# Mutating an antibody Fv against a Bacillota HMA domain-containing protein

The target is an HMA domain-containing protein from Bacillota: MLKITVQVDGMMCGMCEAHVNDAVRKAFPVKKVTSSHSKGQTVILTENDIDEGALSAAINATGYAVNAVSKEPYEKKGLFHR

The starting Fv, numbered sequentially along each chain: VH: DVQLQESGPSLVKPSQTLSLTCSVTGDALKVYALSWIRKFPGNRLEYMGYVLKTGKTDYNPSLKSRISITRDTSKNQYYLDLNSVTTEDTATYYCANQHFVYWGQGTLVTVSA VL: DIVLTQSPATLSVTPGNSVSLSCRASQSVGKDLHWYQQKSHESPRLLIKYASTLVSGIPSRFSGSGSGTDFTLSINSVETEDFGMYFCQQDYSPPLTFGGGTKLEIK

This is the structural model for those sequences.
Amino acid sequence: MLKITVQVDGMMCGMCEAHVNDAVRKAFPVKKVTSSHSKGQTVILTENDIDEGALSAAINATGYAVNAVSKEPYEKKGLFHR
Amino acid sequence: DVQLQESGPSLVKPSQTLSLTCSVTGDALKVYALSWIRKFPGNRLEYMGYVLKTGKTDYNPSLKSRISITRDTSKNQYYLDLNSVTTEDTATYYCANQHFVYWGQGTLVTVSA
Amino acid sequence: DIVLTQSPATLSVTPGNSVSLSCRASQSVGKDLHWYQQKSHESPRLLIKYASTLVSGIPSRFSGSGSGTDFTLSINSVETEDFGMYFCQQDYSPPLTFGGGTKLEIK
């Protein structure tokens, strides 16, 4: 599983987070997406890699700005909470 | 470290356009949104709108088609235009960055015949 | 529009005593509620962001609590420099809105 962290400028409100999440879900088959306007970040969990150019285009279409994309392998630690 | 400063006329006549400039100095590249807020006599604050460095805007519906917020990124300047002003637009006008962390000093604009 | 109602409108306090200021939202704003202080002839100063996070450089006698619709700013052992206006502000839903303010004054 892959964790993709996107640095996003322009989310000025809590409801803006949902707008970005919906744009990502509409464009890609992601496992989970969450956005934080306080941190300026969107975090995506996905089993299949996503082209950075396509991801940036989907988020930029909302009128916000993608500044950086980072990817790392993701392994669930603390599964005993479930 | 970001500094903001409002400038423009202190007196505007009714029916005219109020035009203000916000100049950003210091770490200006960290500013991705510029907002305008005004304070009326009696200490009421009103969010007017913002512009993102992408050009996306949000305006308070109370100001509808009277407001325009624009930017010139090459000058690190942001502009407020408020059309068709009345005496009820008399206020101290502030600019602020994203999340309203840094504020300008404010400029009093009086609308009077 | 989300209306923020602050109470009381004026709060008189003797320095050294503690106070609490209320902000109520007309609908849930989650934790997207912030507190500002404004002294005479000064710009607003951010004190608390996201309901309870103290901004760097703000004295620890200030604290915030709440979520949803009911929020509180607390000042432990009020100092003479604390007198002035206090505003809450929400950034959950546009248009962004401010409360009507609470004036903190010397008793």

All structures and binding outcomes here are computed predictions, not measurements.

## Heavy-chain Y50K

Heavy-chain Y50, in CDR-H2, rests against target M12. Is binding better after Y50K, or not?

Not. It's predicted to be far worse than the start. The complex cannot be modelled reliably, perhaps because a charged lysine replaces the aromatic ring beside a hydrophobic methionine.

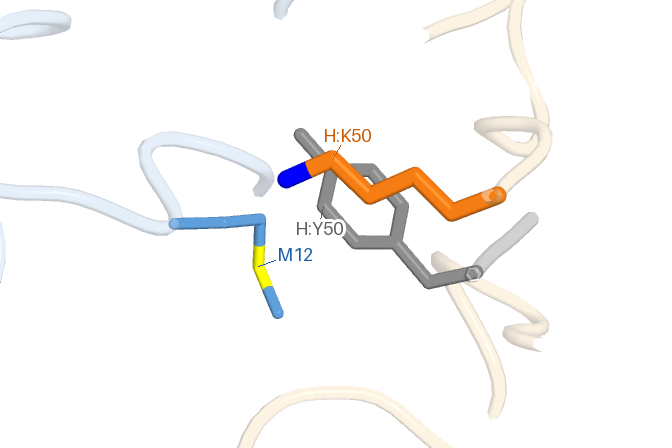
Heavy-chain Y50K beside target M12, with the old side chain gray, the new one orange and the target blue. The close-ups each come from a single predicted structure, whose polar contacts are dashed; only those that persist from model to model count as bonds in the text.

## Light-chain G30R

Light-chain G30, in CDR-L1, has no consistent contact with the target. Does G30R make this Fv a better binder?

Yes, it does in the prediction, and this mutant becomes the running best. The arginine forms a salt bridge with target E17, and light-chain D32 settles against target H37. The gain probably comes from reaching a negative charge that glycine cannot.

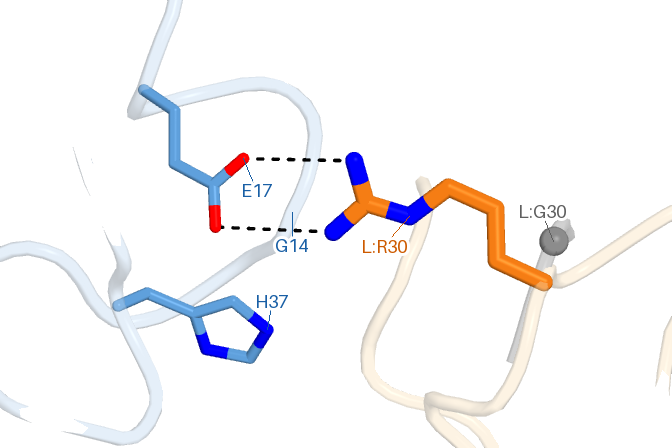
Light-chain G30R with target G14, E17 and H37.

## Heavy-chain T54H

Heavy-chain T54, in CDR-H2, hydrogen-bonds to the backbone of target G63. Does binding get worse or better with T54H?

Worse, the prediction says, so threonine stays. Histidine lies against target A65 and gives up the hydrogen bond. Among other shifts, heavy-chain K56 bonds to the target T62 backbone, while heavy-chain L52 leaves target Y64. A small hydroxyl side chain seems to fit this backbone better than a ring.

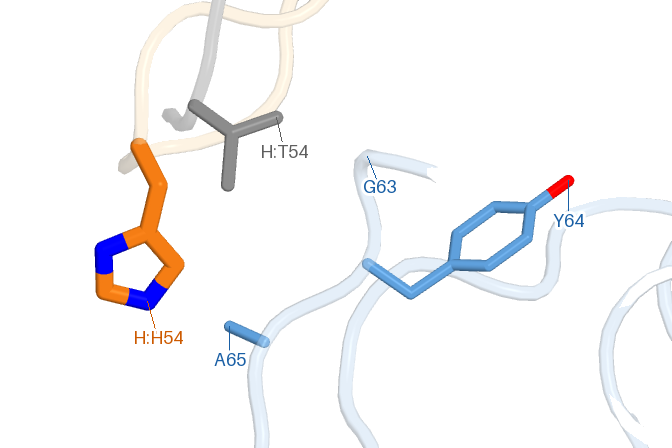
Heavy-chain T54H with target G63, Y64 and A65.

## Heavy-chain S35I/H99I

Heavy-chain S35 (CDR-H1) grazes target M12, and heavy-chain H99 (CDR-H3) brushes target M11, M12 and H37. Would S35I/H99I be a step backward?

Yes, predicted binding worsens sharply, and the pair is dropped. No dependable bound arrangement emerges. Branched side chains may crowd the space around target M12, though neither mutation can be blamed alone.

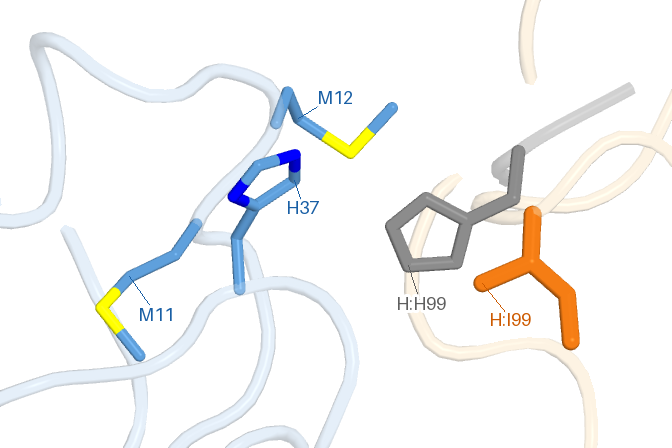
Heavy-chain H99I with target M11, M12 and H37.

## Heavy-chain L52W/K56M

In CDR-H2, heavy-chain L52 touches target G10 and Y64, and heavy-chain K56 lies along target G63 and Y64. Is binding better after L52W/K56M, or not?

Not. It's computed to be much worse, and neither mutation is kept. The Fv's placement becomes uncertain. Tryptophan could be too bulky here, but its effect cannot be separated from the methionine's.

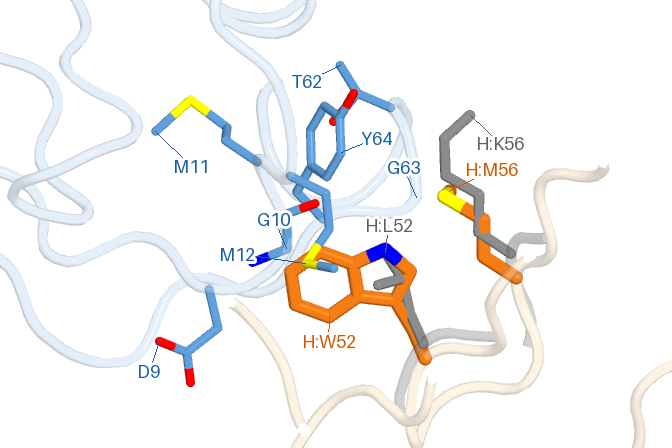
Heavy-chain L52W/K56M, overlaid on the earlier design's pose, with target D9 to M12 and T62 to Y64.

## Light-chain Y92W

Light-chain Y92, in CDR-L3, nestles against target G14 and M15 and hydrogen-bonds to them, backbone to backbone. Does Y92W make a better binder?

No, a worse one by prediction, so tyrosine stays. Tryptophan preserves those contacts, but light-chain R30 loses its salt bridge to target E17, and light-chain D32 its close fit with target H37. The larger ring may disturb neighbouring CDR-L1.

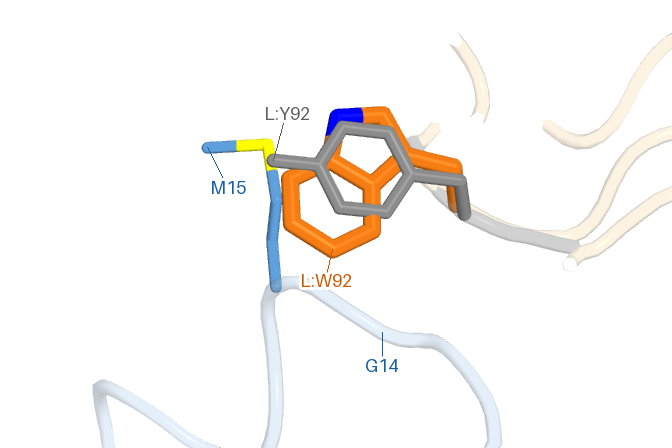
Light-chain Y92W with target G14 and M15.

## Heavy-chain Y32R

Heavy-chain Y32, in CDR-H1, covers target D9 and G10. Can you tell me whether binding gets worse or better with Y32R?

Worse, as modelled, and the mutation is set aside. Arginine makes a salt bridge with target D9, and light-chain D91 moves against target H37, but the contact with target G10 goes. The charge pair apparently cannot replace a flat ring lying over glycine.

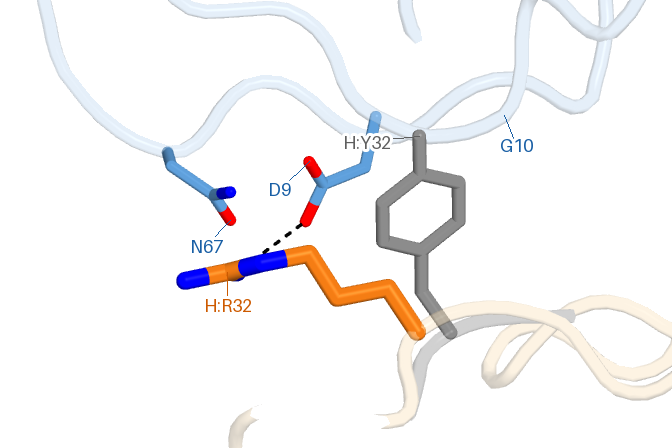
Heavy-chain Y32R with target D9, G10 and N67.

## Heavy-chain Y50W/light-chain Y50R

Heavy-chain Y50 meets target M12, while light-chain Y50, in CDR-L2, leans on target H37 and S38. Would heavy-chain Y50W/light-chain Y50R be a step backward?

Yes, binding is expected to worsen, so both tyrosines remain. Tryptophan still meets target M12, but arginine only skims target S38, and heavy-chain K56 leaves target G63 and Y64. New contacts from heavy-chain L52 to target M12 and heavy-chain H99 to target H37 do not compensate. Losing the light-chain ring may matter, though the pair leaves that open.

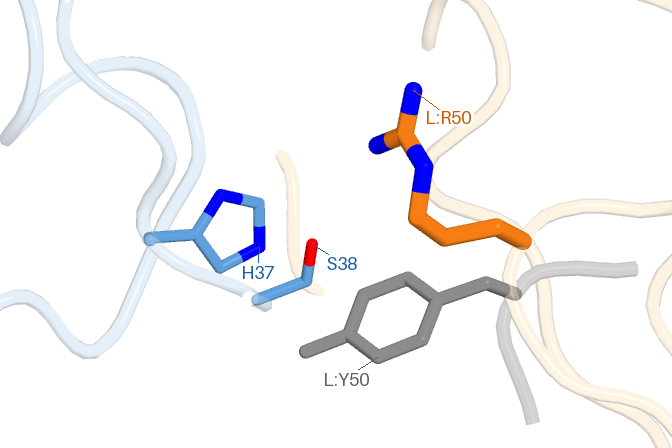
Light-chain Y50R with target H37 and S38.

## Light-chain Y92N

Light-chain Y92 holds target G14 and M15 through close packing and backbone hydrogen bonds. Is binding better after Y92N, or not?

Not. It's predicted to be worse, and the running best stands. Asparagine retains only the backbone bond to target G14, and light-chain S93 also loses target M15. A short polar side chain is probably poor cover for methionine.

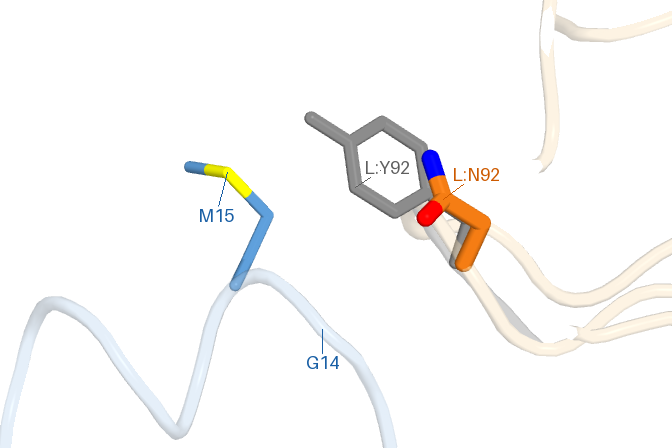
Light-chain Y92N with target G14 and M15.

## Light-chain D32N/D91S

Light-chain D32 (CDR-L1) touches and hydrogen-bonds to target H37, and light-chain D91 (CDR-L3) shares a backbone hydrogen bond with target G14. Does D32N/D91S make this Fv a better binder?

No, a far worse one in the computation, and both aspartates stay. There is no trustworthy model of the complex. Removing both negative charges may spoil the surroundings of target H37, with each mutation's share unknown.

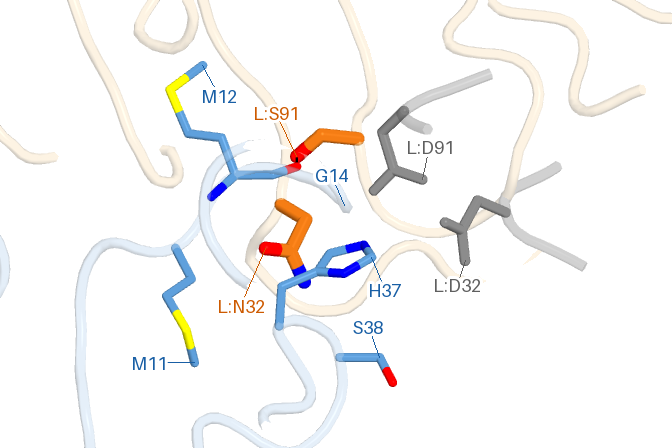
Light-chain D32N/D91S with target M11, M12, G14, H37 and S38.

## Light-chain Y92I

Light-chain Y92 sits against target G14 and M15, at the start of a helix. Does binding get worse or better with Y92I?

Worse, going by the prediction, so tyrosine is retained. Isoleucine keeps the backbone hydrogen bonds but loses the snug fit. Taken with tryptophan and asparagine, this suggests that the site prefers an aromatic ring of tyrosine's size.

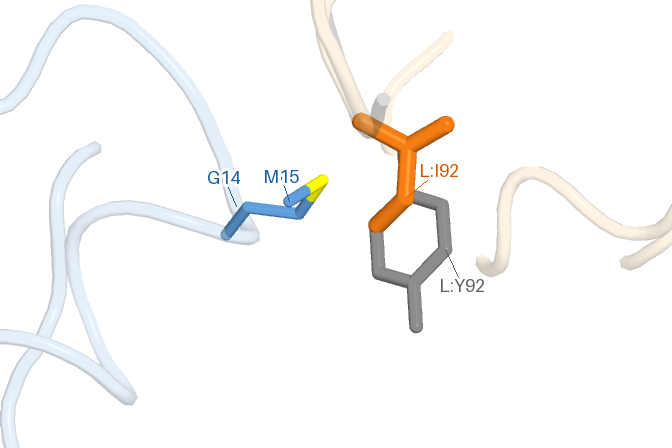
Light-chain Y92I with target G14 and M15.

## Heavy-chain K56L/H99K

Heavy-chain K56 lies along target G63 and Y64, while heavy-chain H99 only brushes target M11, M12 and H37. Would K56L/H99K be a step backward?

No, a predicted step forward, and both join light-chain G30R in the running best. Leucine keeps the contacts with target G63 and Y64, the new lysine hydrogen-bonds to the target H37 backbone, and heavy-chain L52 reaches target M12. Leucine plausibly suits the aromatic patch, and lysine has the reach for a backbone carbonyl, but either or both could explain the gain.

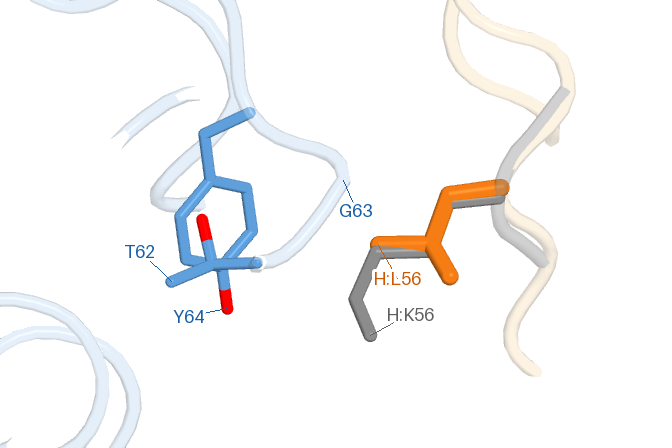
Heavy-chain K56L with target T62, G63 and Y64.

## Light-chain P94L

Light-chain P94, in CDR-L3, touches target C13. Is binding better after P94L, or not?

Better, yes, as computed, and the running best takes on this mutation. Leucine touches the same cysteine, so the contacts do not explain the gain. A more adaptable hydrophobic side chain may simply fit better.

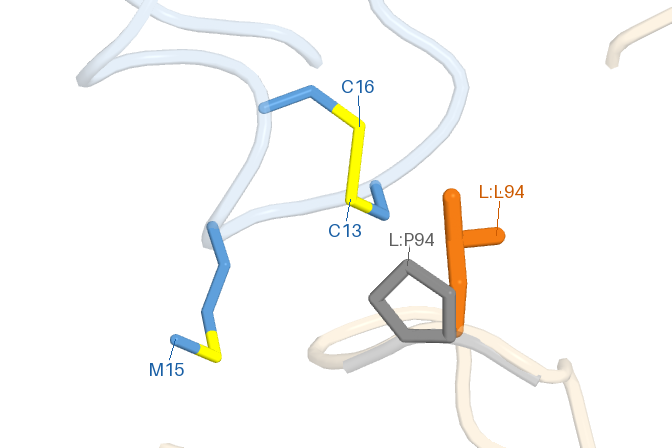
Light-chain P94L with target C13, M15 and C16.

## Heavy-chain A33Q

Heavy-chain A33, in CDR-H1, sits against target M12. Does A33Q make a better binder?

No, a much worse one is predicted, and alanine stays. Glutamine still touches target M12, but heavy-chain L52 and Q98 both lose it. The small alanine probably leaves room for the methionine to settle among its other partners.

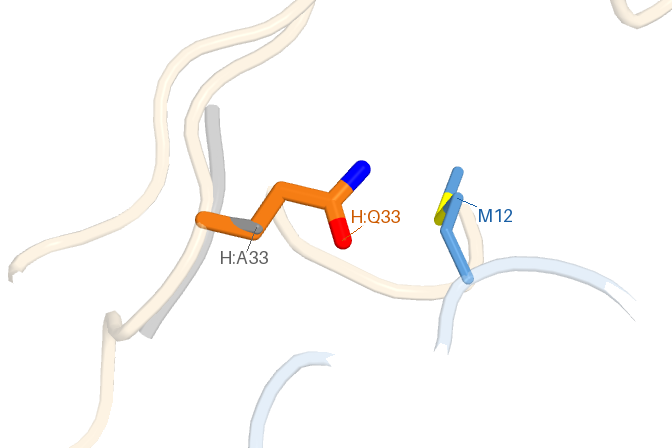
Heavy-chain A33Q with target M12.

## Heavy-chain Y32N/S35H

Heavy-chain Y32 covers target D9 and G10, and heavy-chain S35 just reaches target M12. Can you tell me whether binding gets worse or better with Y32N/S35H?

Far worse, according to the prediction, so the pair is discarded. Asparagine makes no lasting contact, and histidine presses on target M12 while heavy-chain L52 loses it. Target H37 gains a hydrogen bond with light-chain D91 but loses those with heavy-chain K99 and light-chain D32. Both the missing ring and crowding near the methionine could contribute.

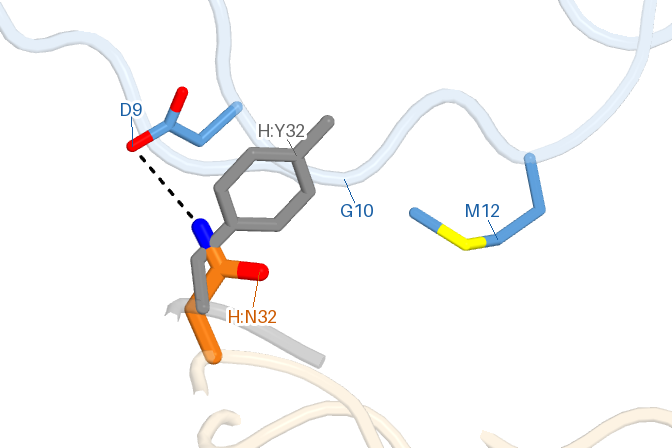
Heavy-chain Y32N with target D9, G10 and M12.

## Light-chain D91Q

Light-chain D91 bonds through its backbone to that of target G14. Would D91Q be a step backward?

Yes, modelled binding worsens, and aspartate is kept. Glutamine preserves that bond, touches target M12 and H37, and hydrogen-bonds to the target M12 backbone, while light-chain L94 reaches target C16. However, heavy-chain K99 loses its bond to target H37. That loss, or the missing negative charge, may outweigh the added contacts.

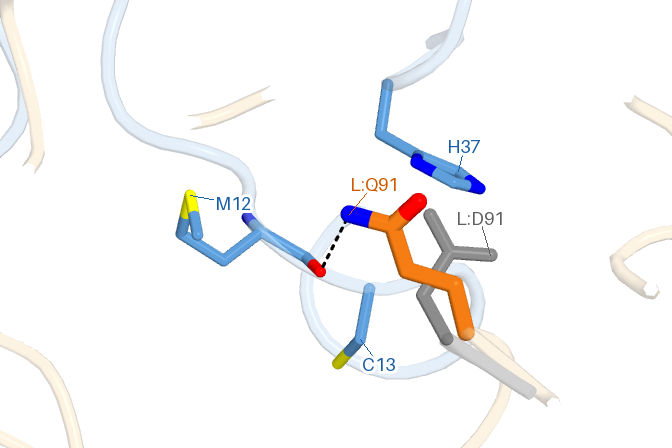
Light-chain D91Q with target M12, C13 and H37.

## Light-chain L94R

Light-chain L94 rests on target C13. Is binding better after L94R, or not?

Not. It's expected to be worse, so leucine remains. Arginine also rests on target C13, leaving the contacts uninformative. Since leucine also outdoes proline, the site may favor a side chain that is both flexible and nonpolar.

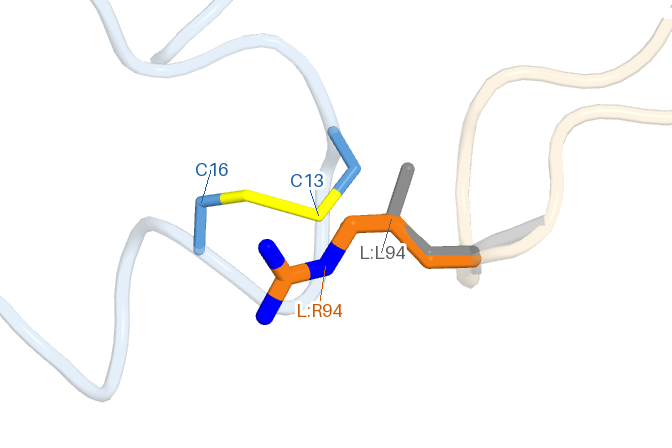
Light-chain L94R with target C13 and C16.

## Which design is best overall?

It combines heavy-chain K56L/H99K with light-chain G30R/P94L. It is predicted to bind far better than the start, and its interface is modelled with confidence.

Its sequence: VH: DVQLQESGPSLVKPSQTLSLTCSVTGDALKVYALSWIRKFPGNRLEYMGYVLKTGLTDYNPSLKSRISITRDTSKNQYYLDLNSVTTEDTATYYCANQKFVYWGQGTLVTVSA VL: DIVLTQSPATLSVTPGNSVSLSCRASQSVRKDLHWYQQKSHESPRLLIKYASTLVSGIPSRFSGSGSGTDFTLSINSVETEDFGMYFCQQDYSLPLTFGGGTKLEIK

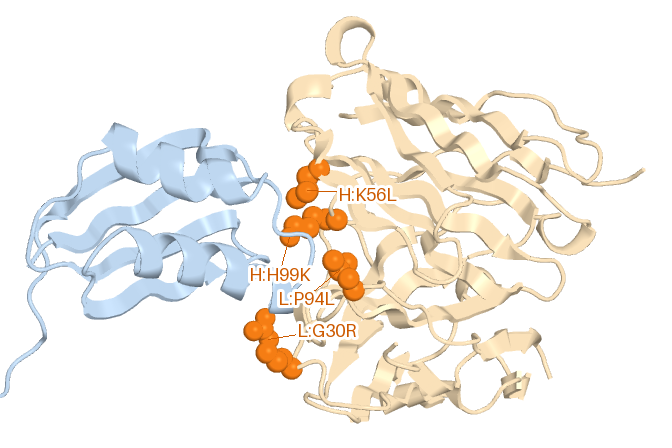
The final complex, with the target pale blue, the binder pale orange and the side chains that differ from the start as orange spheres.

## What does this target want from a binder?

The predictions favor a close but uncrowded pocket for target M12, lined by heavy-chain A33, Y50, L52 and Q98, with position 33 small and position 50 aromatic. Nearby, they favor the ring of heavy-chain Y32 over target D9 and G10, and a small hydrogen-bonding heavy-chain T54 at target G63. Nonpolar heavy-chain L56 on target G63 and Y64, and heavy-chain K99 reaching the target H37 backbone, are supported as a pair.

On the other side, they favor positive light-chain R30 opposite target E17, with acidic light-chain D32 and D91 and aromatic light-chain Y50 around target H37. Light-chain Y92 suits target G14 and M15, and hydrophobic light-chain L94 suits target C13.

They disfavor extra bulk or a charge in the methionine pocket, replacing the interface tyrosines, and removing those light-chain acids. A new salt bridge or hydrogen bond can still leave predicted binding worse when it comes at the expense of an existing contact.